The starting design was a 93-residue minibinder modelled against a 4Fe-4S ferredoxin-type domain-containing protein from Anaerolineae. The structures and binding outcomes described here were all computed, not measured.

Target sequence: MPKRAVFLNYQRCEPQNCEQGVCRAALLCKRHVLQQPQPYEAPELNAEMCLGCALCTTACPSKAVQVLP

Starting binder sequence: SPSVSVEVYEDGGNTMISIDIDGENTIINVDKILKLASLLPDGEKKKVKIAIKNFIDFVLYNKDELSPESVAMVARAFIGFVKEVIKKAEALQ

Co-folded model of the target and the binder:
């Protein structure tokens, strides 16, 4: 079965546009695939932890978190 | 599906990224990009560093498990981001 994965498009990621600078996609991901070092900073991506649920893609207002085909 | 090849290598003490998508080659000098990014506000500079680290990790450890379509998508996004960084940094000079 093909494995779904996500990636973070850093061109679209503008933490200043997030409420209180907090990445909601990182908060939703219980596998810590996306981890924000501090508010107002772009999250880091630990793609190897991703199980492919794609829930995080729904939380980014700038659609910076995307599902890979 | 696209033809895609991505490689990280050293050239003269610089870290280089070569991206070939459907015969179109892009070469990125990581050290030069980081030097240009030093002209940007601290938040943007940190984003550049994170993006580069994530892409290098992707090339070295993750891309082989993904389809060519996925690798090309990630690589195109990285190229677009680097071009934006260059444009922003040049506007400040």
């Amino acid at each position: 079965m093909p494995k779904r994965a996500v990636f973070l498009n850093y061109q679209r990621c503008e933490p200043q546009n997030c409420e209180q600078g907090v990445c909601r996609a990182a908060l939703l991901c219980k596998r810590h695939v996306l981890q924000q070092p501090q508010p107002y900073e772009a999250p880091e991506l630990n793609a190897e932890m991703c199980l492919g649920c794609a829930l995080c893609t729904t939380a980014c207002p700038s659609k910076a978190v995307q599902v890979l085909p | 599906s696209p033809s895609v090849s991505v490689e990280v290598y050293e050239d003269g003490g610089n870290t280089m990224i070569s991206i070939d998508i459907d015969g179109e080659n892009t070469i990125i000098n990581v050290d030069k990009i980081l030097k240009l990014a030093s002209l940007l506000p601290d938040g943007e500079k940190k984003k550049v560093k994170i993006a580069i680290k994530n892409f290098i990790d992707f090339v070295l450890y993750n891309k082989d498990e993904l389809s060519p379509e996925s690798v090309a998508m990630v690589a195109r996004a990285f190229i677009g981001f680097v071009k934006e960084v260059i444009k922003k940094a040049e506007a400040l000079q």

The binder met the target through its second and third helices. On helix 2, Ile50, Ala51 and Asn54 gathered around target Tyr10, while Lys46 and Lys47 paired with target Glu41 and Glu14. On helix 3, Met73, Val74 and Ala77 covered target Phe7, Ser70 lay by target Leu68 and Pro69, and Phe81 rested against target Tyr10 and Gln11. Each variant was compared with the reference, the best design up to that point. Every replacement is in the binder.

## Variant 1: position 43

Gly43→Leu on helix 2 had a positive predicted effect and became the reference. Glycine had made no persistent contact, whereas leucine lay against target Tyr40 and Glu41. Covering an aromatic ring and the aliphatic part of a glutamate is a plausible source of the gain. An approach between like charges, binder Glu44 and target Glu14, also disappeared.

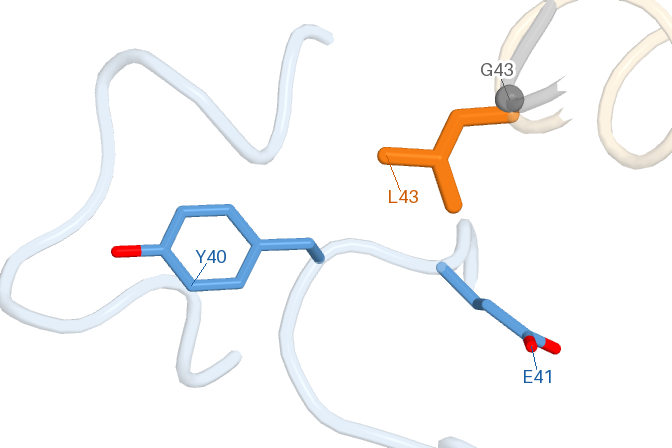
Gly43→Leu beside target Tyr40 and Glu41, with the old side chain gray, the new one orange and target residues blue. Only one of the repeated predictions is pictured each time, with dashes for its possible hydrogen bonds; the discussion ignores those that don't recur across predictions.

## Variant 2: positions 43, 81 and 84

Leu43→Ile, Phe81→Tyr and Glu84→Asp left the modelled interaction essentially unchanged, and the reference stood. Isoleucine kept target Tyr40 and Glu41, and tyrosine kept target Tyr10 and Gln11. Asp84 added a hydrogen bond to target Gln11, with no net benefit to this conservative set.

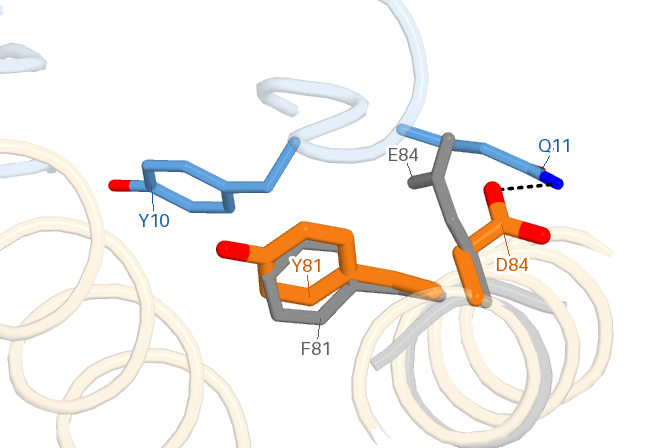
Phe81→Tyr and Glu84→Asp near target Tyr10 and Gln11.

## Variant 3: positions 62 and 70

Asn62→Leu with Ser70→Trp was computed to be strongly unfavorable. Position 62 only grazed target Ala47 with either side chain. Trp70 lay against target Leu68 and Pro69 but gave up serine's hydrogen bond to the Pro69 backbone, and binder Met73 lost touch with that proline. I suspect the indole was too bulky for a site suited to a small hydroxyl, although it was not tested alone.

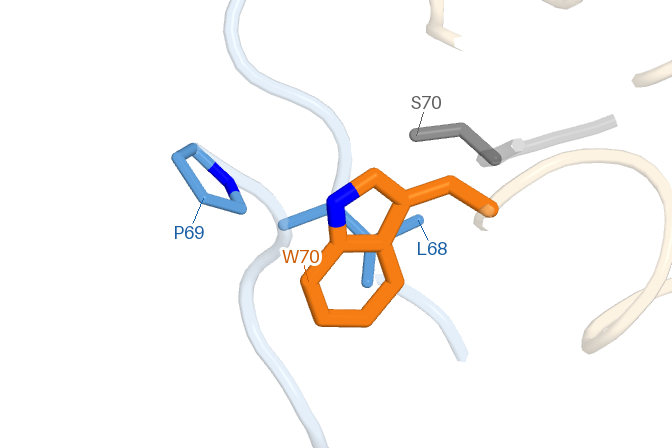
Ser70→Trp beside target Leu68 and Pro69.

## Variant 4: position 73

The predicted effect of Met73→Phe on helix 3 was neutral, so methionine stayed. The ring kept target Phe7 and Pro69 and also reached Leu68. This hydrophobic patch apparently accepted an aromatic side chain without rewarding the extra reach.

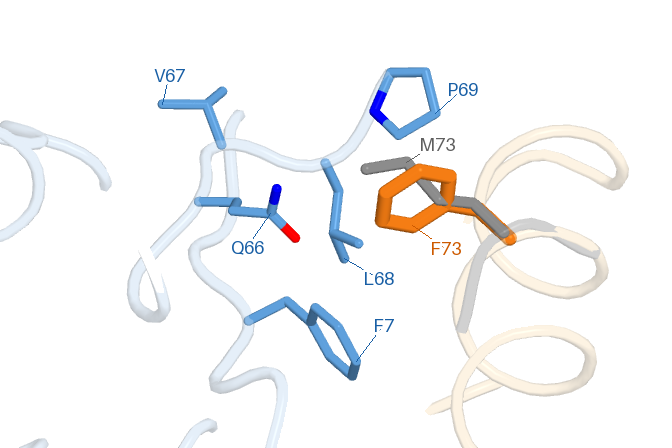
Met73→Phe among target Phe7, Gln66, Leu68 and Pro69.

## Variant 5: positions 43, 51 and 65

With Leu43→Lys, Ala51→Val and Glu65→Asn, the modelled interaction became much weaker. The binder could no longer be placed reliably, so no new contacts could be read. Leu43 had covered target Tyr40 and Glu41, Ala51 had sat against target Tyr10, and Glu65 had only brushed target Lys3. A branched valine might crowd Tyr10, or lysine might suit Tyr40 poorly, but these possibilities were not separated.

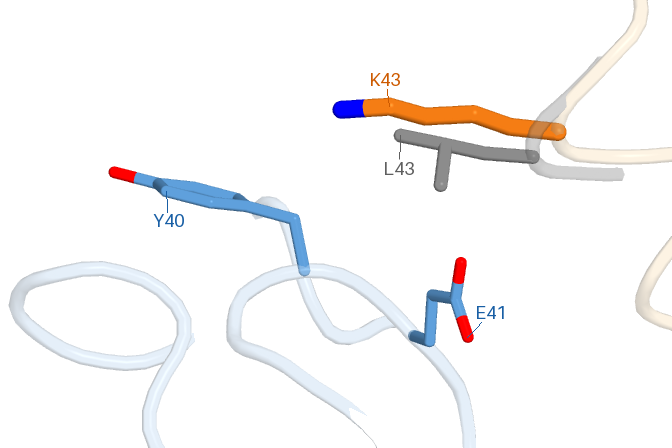
Leu43→Lys near target Tyr40 and Glu41.

## Variant 6: positions 81 and 84

Phe81→Lys and Glu84→Arg together had a large negative predicted effect, leaving the binding arrangement uncertain. Phe81 had lain against target Tyr10 and Gln11, and Glu84 against Gln11. Losing the ring could explain this, as could placing long, positively charged side chains at this end of helix 3.

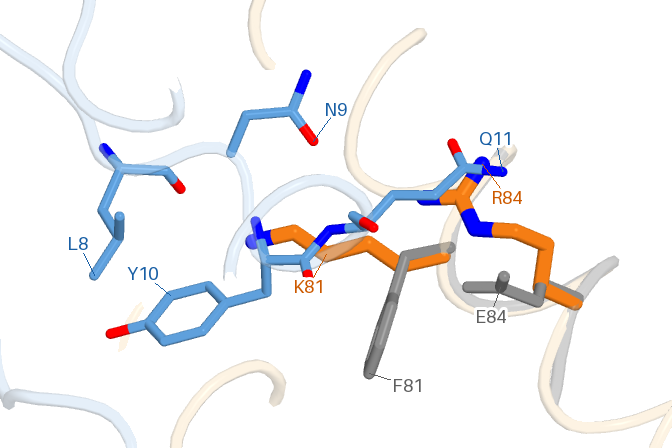
Phe81→Lys and Glu84→Arg, overlaid on the earlier design's pose, near target Asn9, Tyr10 and Gln11.

## Variant 7: positions 65 and 73

Glu65→Asp with Met73→Leu was computed to be about neutral and was not kept. The shorter acid lost a marginal contact with target Lys3, while leucine met target Phe7 and Pro69 as methionine had. Position 73 again seemed content with another hydrophobic residue of moderate size.

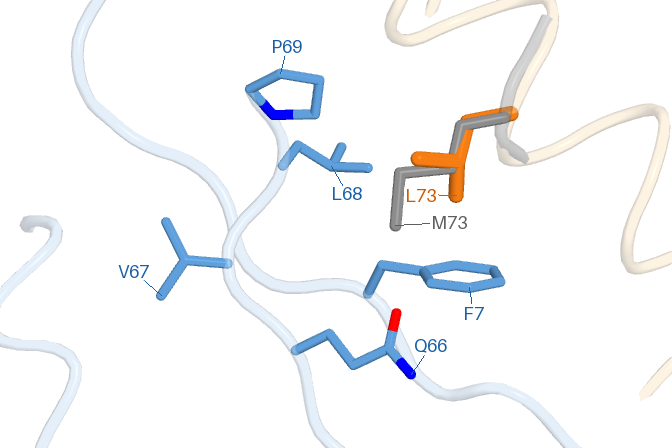
Met73→Leu among target Phe7, Leu68 and Pro69.

## Variant 8: positions 43 and 77

The modelled interaction got weaker with Leu43→Gly and Ala77→Thr. Returning to glycine uncovered target Tyr40 and Glu41. Thr77 kept target Phe7 and reached Asn9, and the backbone of binder Gly80 gained a hydrogen bond to target Gln11. Given variant 1, the missing leucine is the likelier cause.

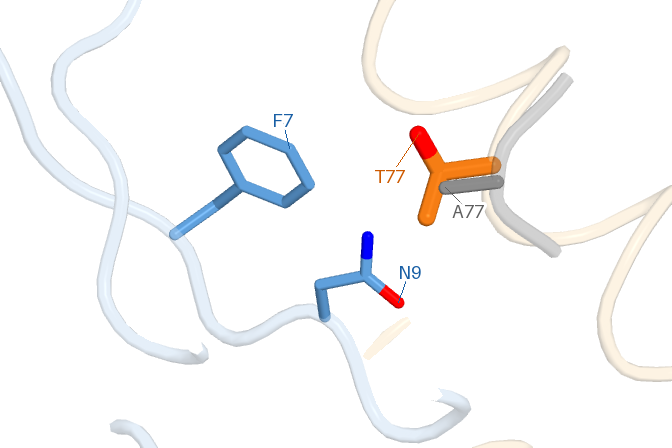
Ala77→Thr beside target Phe7 and Asn9.

## Variant 9: positions 47 and 69

Lys47→Tyr with Glu69→Leu was computed to be highly unfavorable, and no dependable placement emerged. Lys47 had hydrogen-bonded to the backbone of target Tyr10 and Cys13, formed a salt bridge with Glu14, and lain against Tyr10 and Ala42. Tyrosine cannot reproduce that charged network. Binder Glu69 had contacted target Pro69, however, and its replacement may also have mattered.

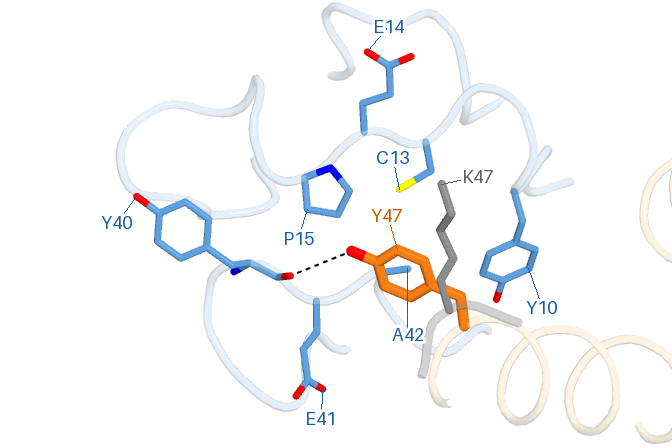
Lys47→Tyr near target Tyr10, Cys13, Glu14 and Ala42.

## Variant 10: positions 47 and 81

The predicted effect of Lys47→Val and Phe81→Gln was strongly negative, with the binder's position left in doubt. Valine has neither the reach nor the charge to engage target Glu14 and the nearby backbone, and glutamine removed the ring beside target Tyr10 and Gln11. Either loss could have been responsible.

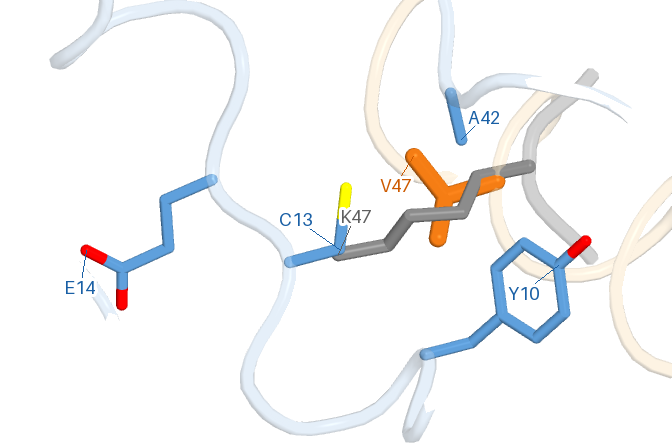
Lys47→Val near target Tyr10, Cys13, Glu14 and Ala42.

## Variant 11: positions 77 and 84

Ala77→Thr and Glu84→Asp made no appreciable difference to the modelled interaction, and the reference was retained. Threonine again added target Asn9 to the Phe7 contact. Asp84 drew back to the fringe of target Gln11, and binder Glu44 came near target Glu14 again. This tolerance of threonine supports blaming glycine in variant 8.

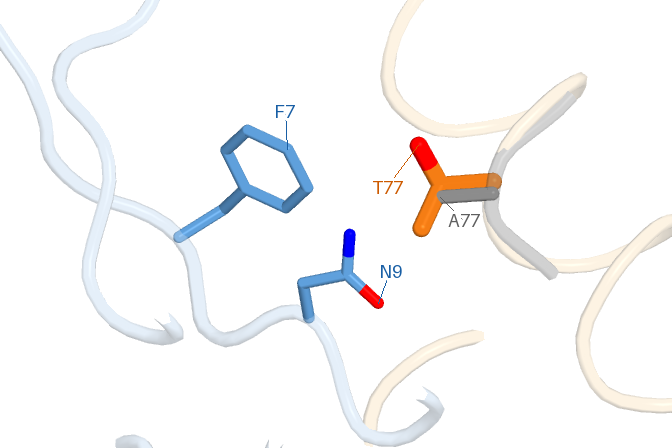
Ala77→Thr against target Phe7 and Asn9.

## Variant 12: positions 47, 74 and 81

Lys47→Asp, Val74→Lys and Phe81→Trp made the modelled interaction far weaker, and no trustworthy complex was obtained. Each carried a chemical risk. Aspartate reversed the charge that had paired with target Glu14, lysine put a charge where valine had covered target Phe7 and Leu68, and tryptophan enlarged the ring beside target Tyr10 and Gln11.

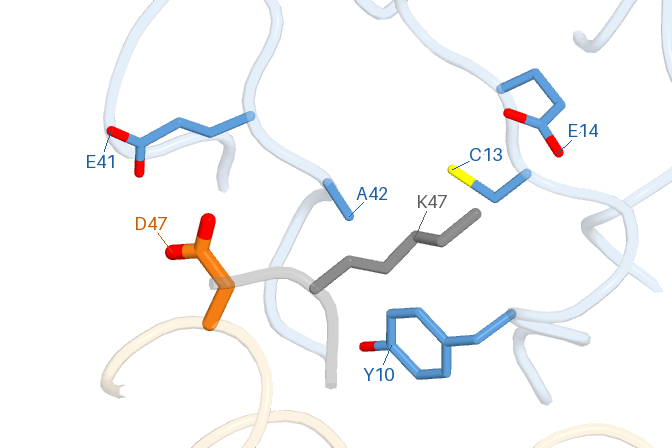
Lys47→Asp, overlaid on the earlier design's pose, near target Tyr10, Cys13 and Glu14.

## Variant 13: positions 43 and 54

Leu43→Gly with Asn54→Gln had little net predicted effect and was not adopted. Contact with target Tyr40 and Glu41 was lost again. On helix 2, Gln54 traded asparagine's hydrogen bond to target Tyr10 for one to the Leu45 backbone, while lying against Tyr10, Glu44 and Leu45. Binder Ile50 lost target Glu44, and binder Glu84 approached target Glu14. The longer amide may have offset the missing leucine.

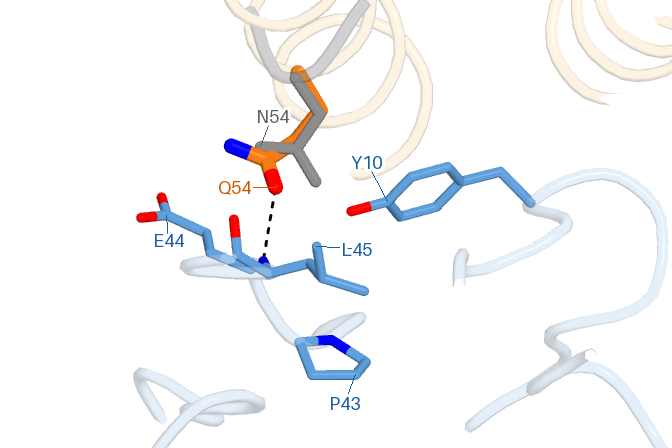
Asn54→Gln among target Tyr10, Glu44 and Leu45.

## Variant 14: positions 62, 73 and 80

Asn62→His, Met73→Phe and Gly80→Asp were computed to be favorable, and all entered the new reference. Where asparagine had skimmed target Ala47, histidine settled against Ala47 and Glu48. Phe73 added target Leu68 to Phe7 and Pro69, while binder Leu66 lost Leu68. Position 80 remained at the margin of target Gln11. Since Phe73 alone had been neutral, histidine's broader contact is an attractive explanation, though the gain belongs to the combination.

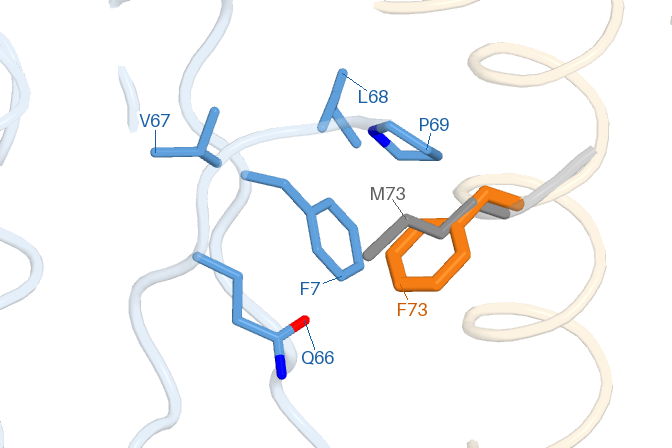
Met73→Phe beside target Phe7, Leu68 and Pro69.

## Variant 15: positions 47 and 84

For Lys47→Asn and Glu84→Asp, the predicted effect was sharply negative. Asn47 lay against target Glu41 and Ala42 and hydrogen-bonded to the Ala42 backbone, but lysine's salt bridge to Glu14 and bonds to the Tyr10 and Cys13 backbone were gone. Asp84 lost the hydrogen bond that Glu84 made to target Gln11 in this reference, and binder Ile50 lost target Glu44. Asp84 had been tolerated in variants 2 and 11, which points to the lysine as the main loss.

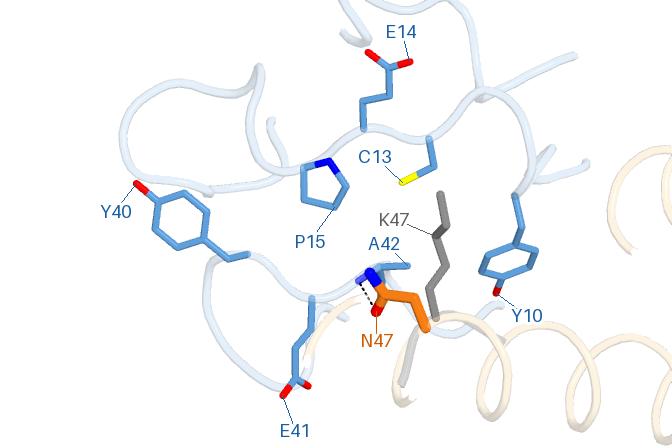
Lys47→Asn near target Tyr10, Cys13, Glu14, Glu41 and Ala42.

## Variant 16: positions 73 and 84

Phe73→Trp with Glu84→His weakened the modelled interaction. Despite its size, tryptophan kept only target Pro69, losing Phe7 and Leu68, which suggests that it did not fit the patch. His84 still touched target Gln11 but lacked the hydrogen bond, so the cost may have been shared.

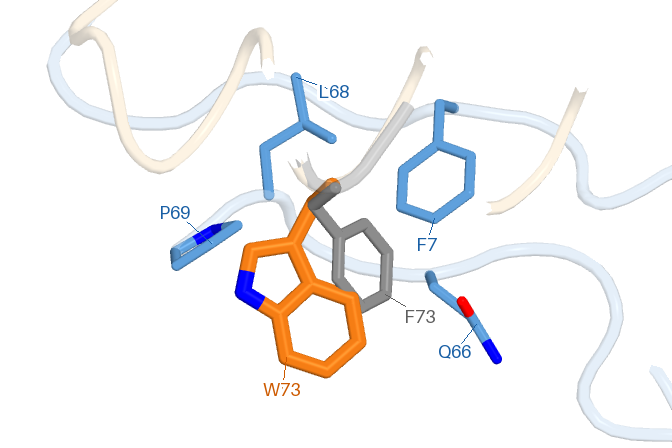
Phe73→Trp near target Phe7, Leu68 and Pro69.

## Variant 17: positions 50 and 54

Ile50→Ala and Asn54→Gln had a positive predicted effect, and both were kept. Alanine retained target Tyr10 and gave up Glu44. Asn54 had lain against target Tyr10 and Leu45, whereas Gln54 lay against Phe7 and Tyr10 and hydrogen-bonded to the Leu8 backbone. Binder Phe58 gained target Phe7 and Leu45, and binder Leu43 gained contact with target Glu41. Trimming position 50 may have let helix 2 settle differently, since glutamine had found another backbone partner when Ile50 was present.

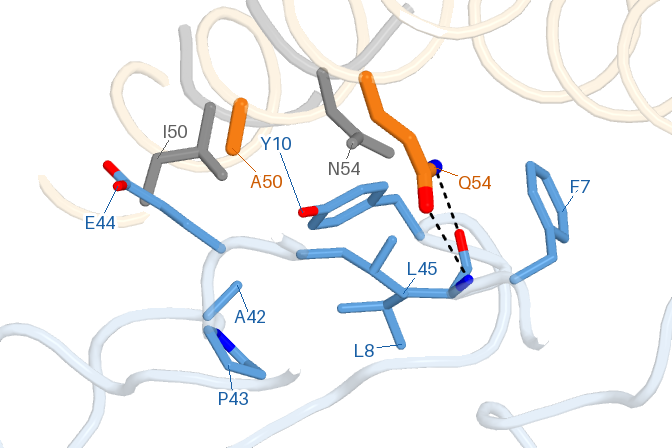
Ile50→Ala and Asn54→Gln around target Phe7, Leu8, Tyr10 and Leu45.

## The resulting design

Variant 17 was the best overall, with a confidently modelled interface and a predicted interaction far stronger than at the start. It carried Gly43→Leu, Ile50→Ala, Asn54→Gln, Asn62→His, Met73→Phe and Gly80→Asp.

Final binder sequence: SPSVSVEVYEDGGNTMISIDIDGENTIINVDKILKLASLLPDLEKKKVKAAIKQFIDFVLYHKDELSPESVAFVARAFIDFVKEVIKKAEALQ

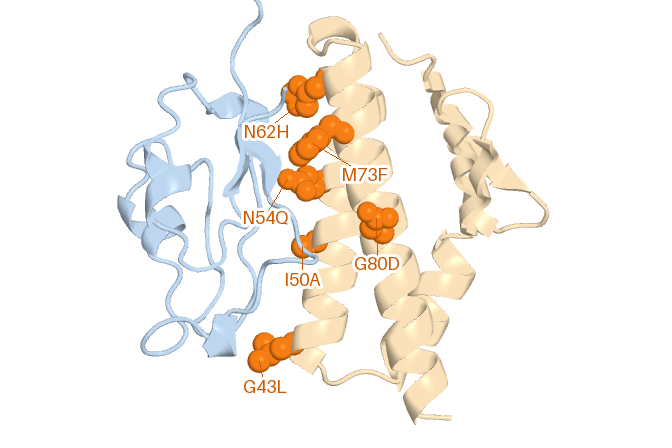
The whole final complex, with the target pale blue, the binder pale orange and side chains that differ from the start as orange spheres.

## What this target wants

The predictions favor a binder that covers target Phe7 and Tyr10 and engages the neighboring backbone and acids. On binder helix 2, the strongest case is for Lys47, whose long, charged side chain reached target Glu14 and the Tyr10 and Cys13 backbone. Every variant replacing it fared far worse, although each included other replacements. Position 43 favors an aliphatic residue such as leucine over target Tyr40 and Glu41. Small Ala50 with the longer amide of Gln54 was favored as a pair around target Tyr10. Lys46, Ala51, Phe58 and His62 completed this face, though none was tested alone.

On binder helix 3, the predictions favor a medium-sized hydrophobic residue at 73, with Val74 and a small residue at 77 over target Phe7. They also support keeping Ser70 for its bond to the target Pro69 backbone, and phenylalanine or tyrosine at 81 beside target Tyr10 and Gln11. Position 84 accepted either acid.

The combined variants caution against tryptophan at binder positions 70 or 73, added bulk at 51, and lysine in place of the hydrophobic residues at 43, 74 or 81. Above all, they argue against losing the lysine at 47.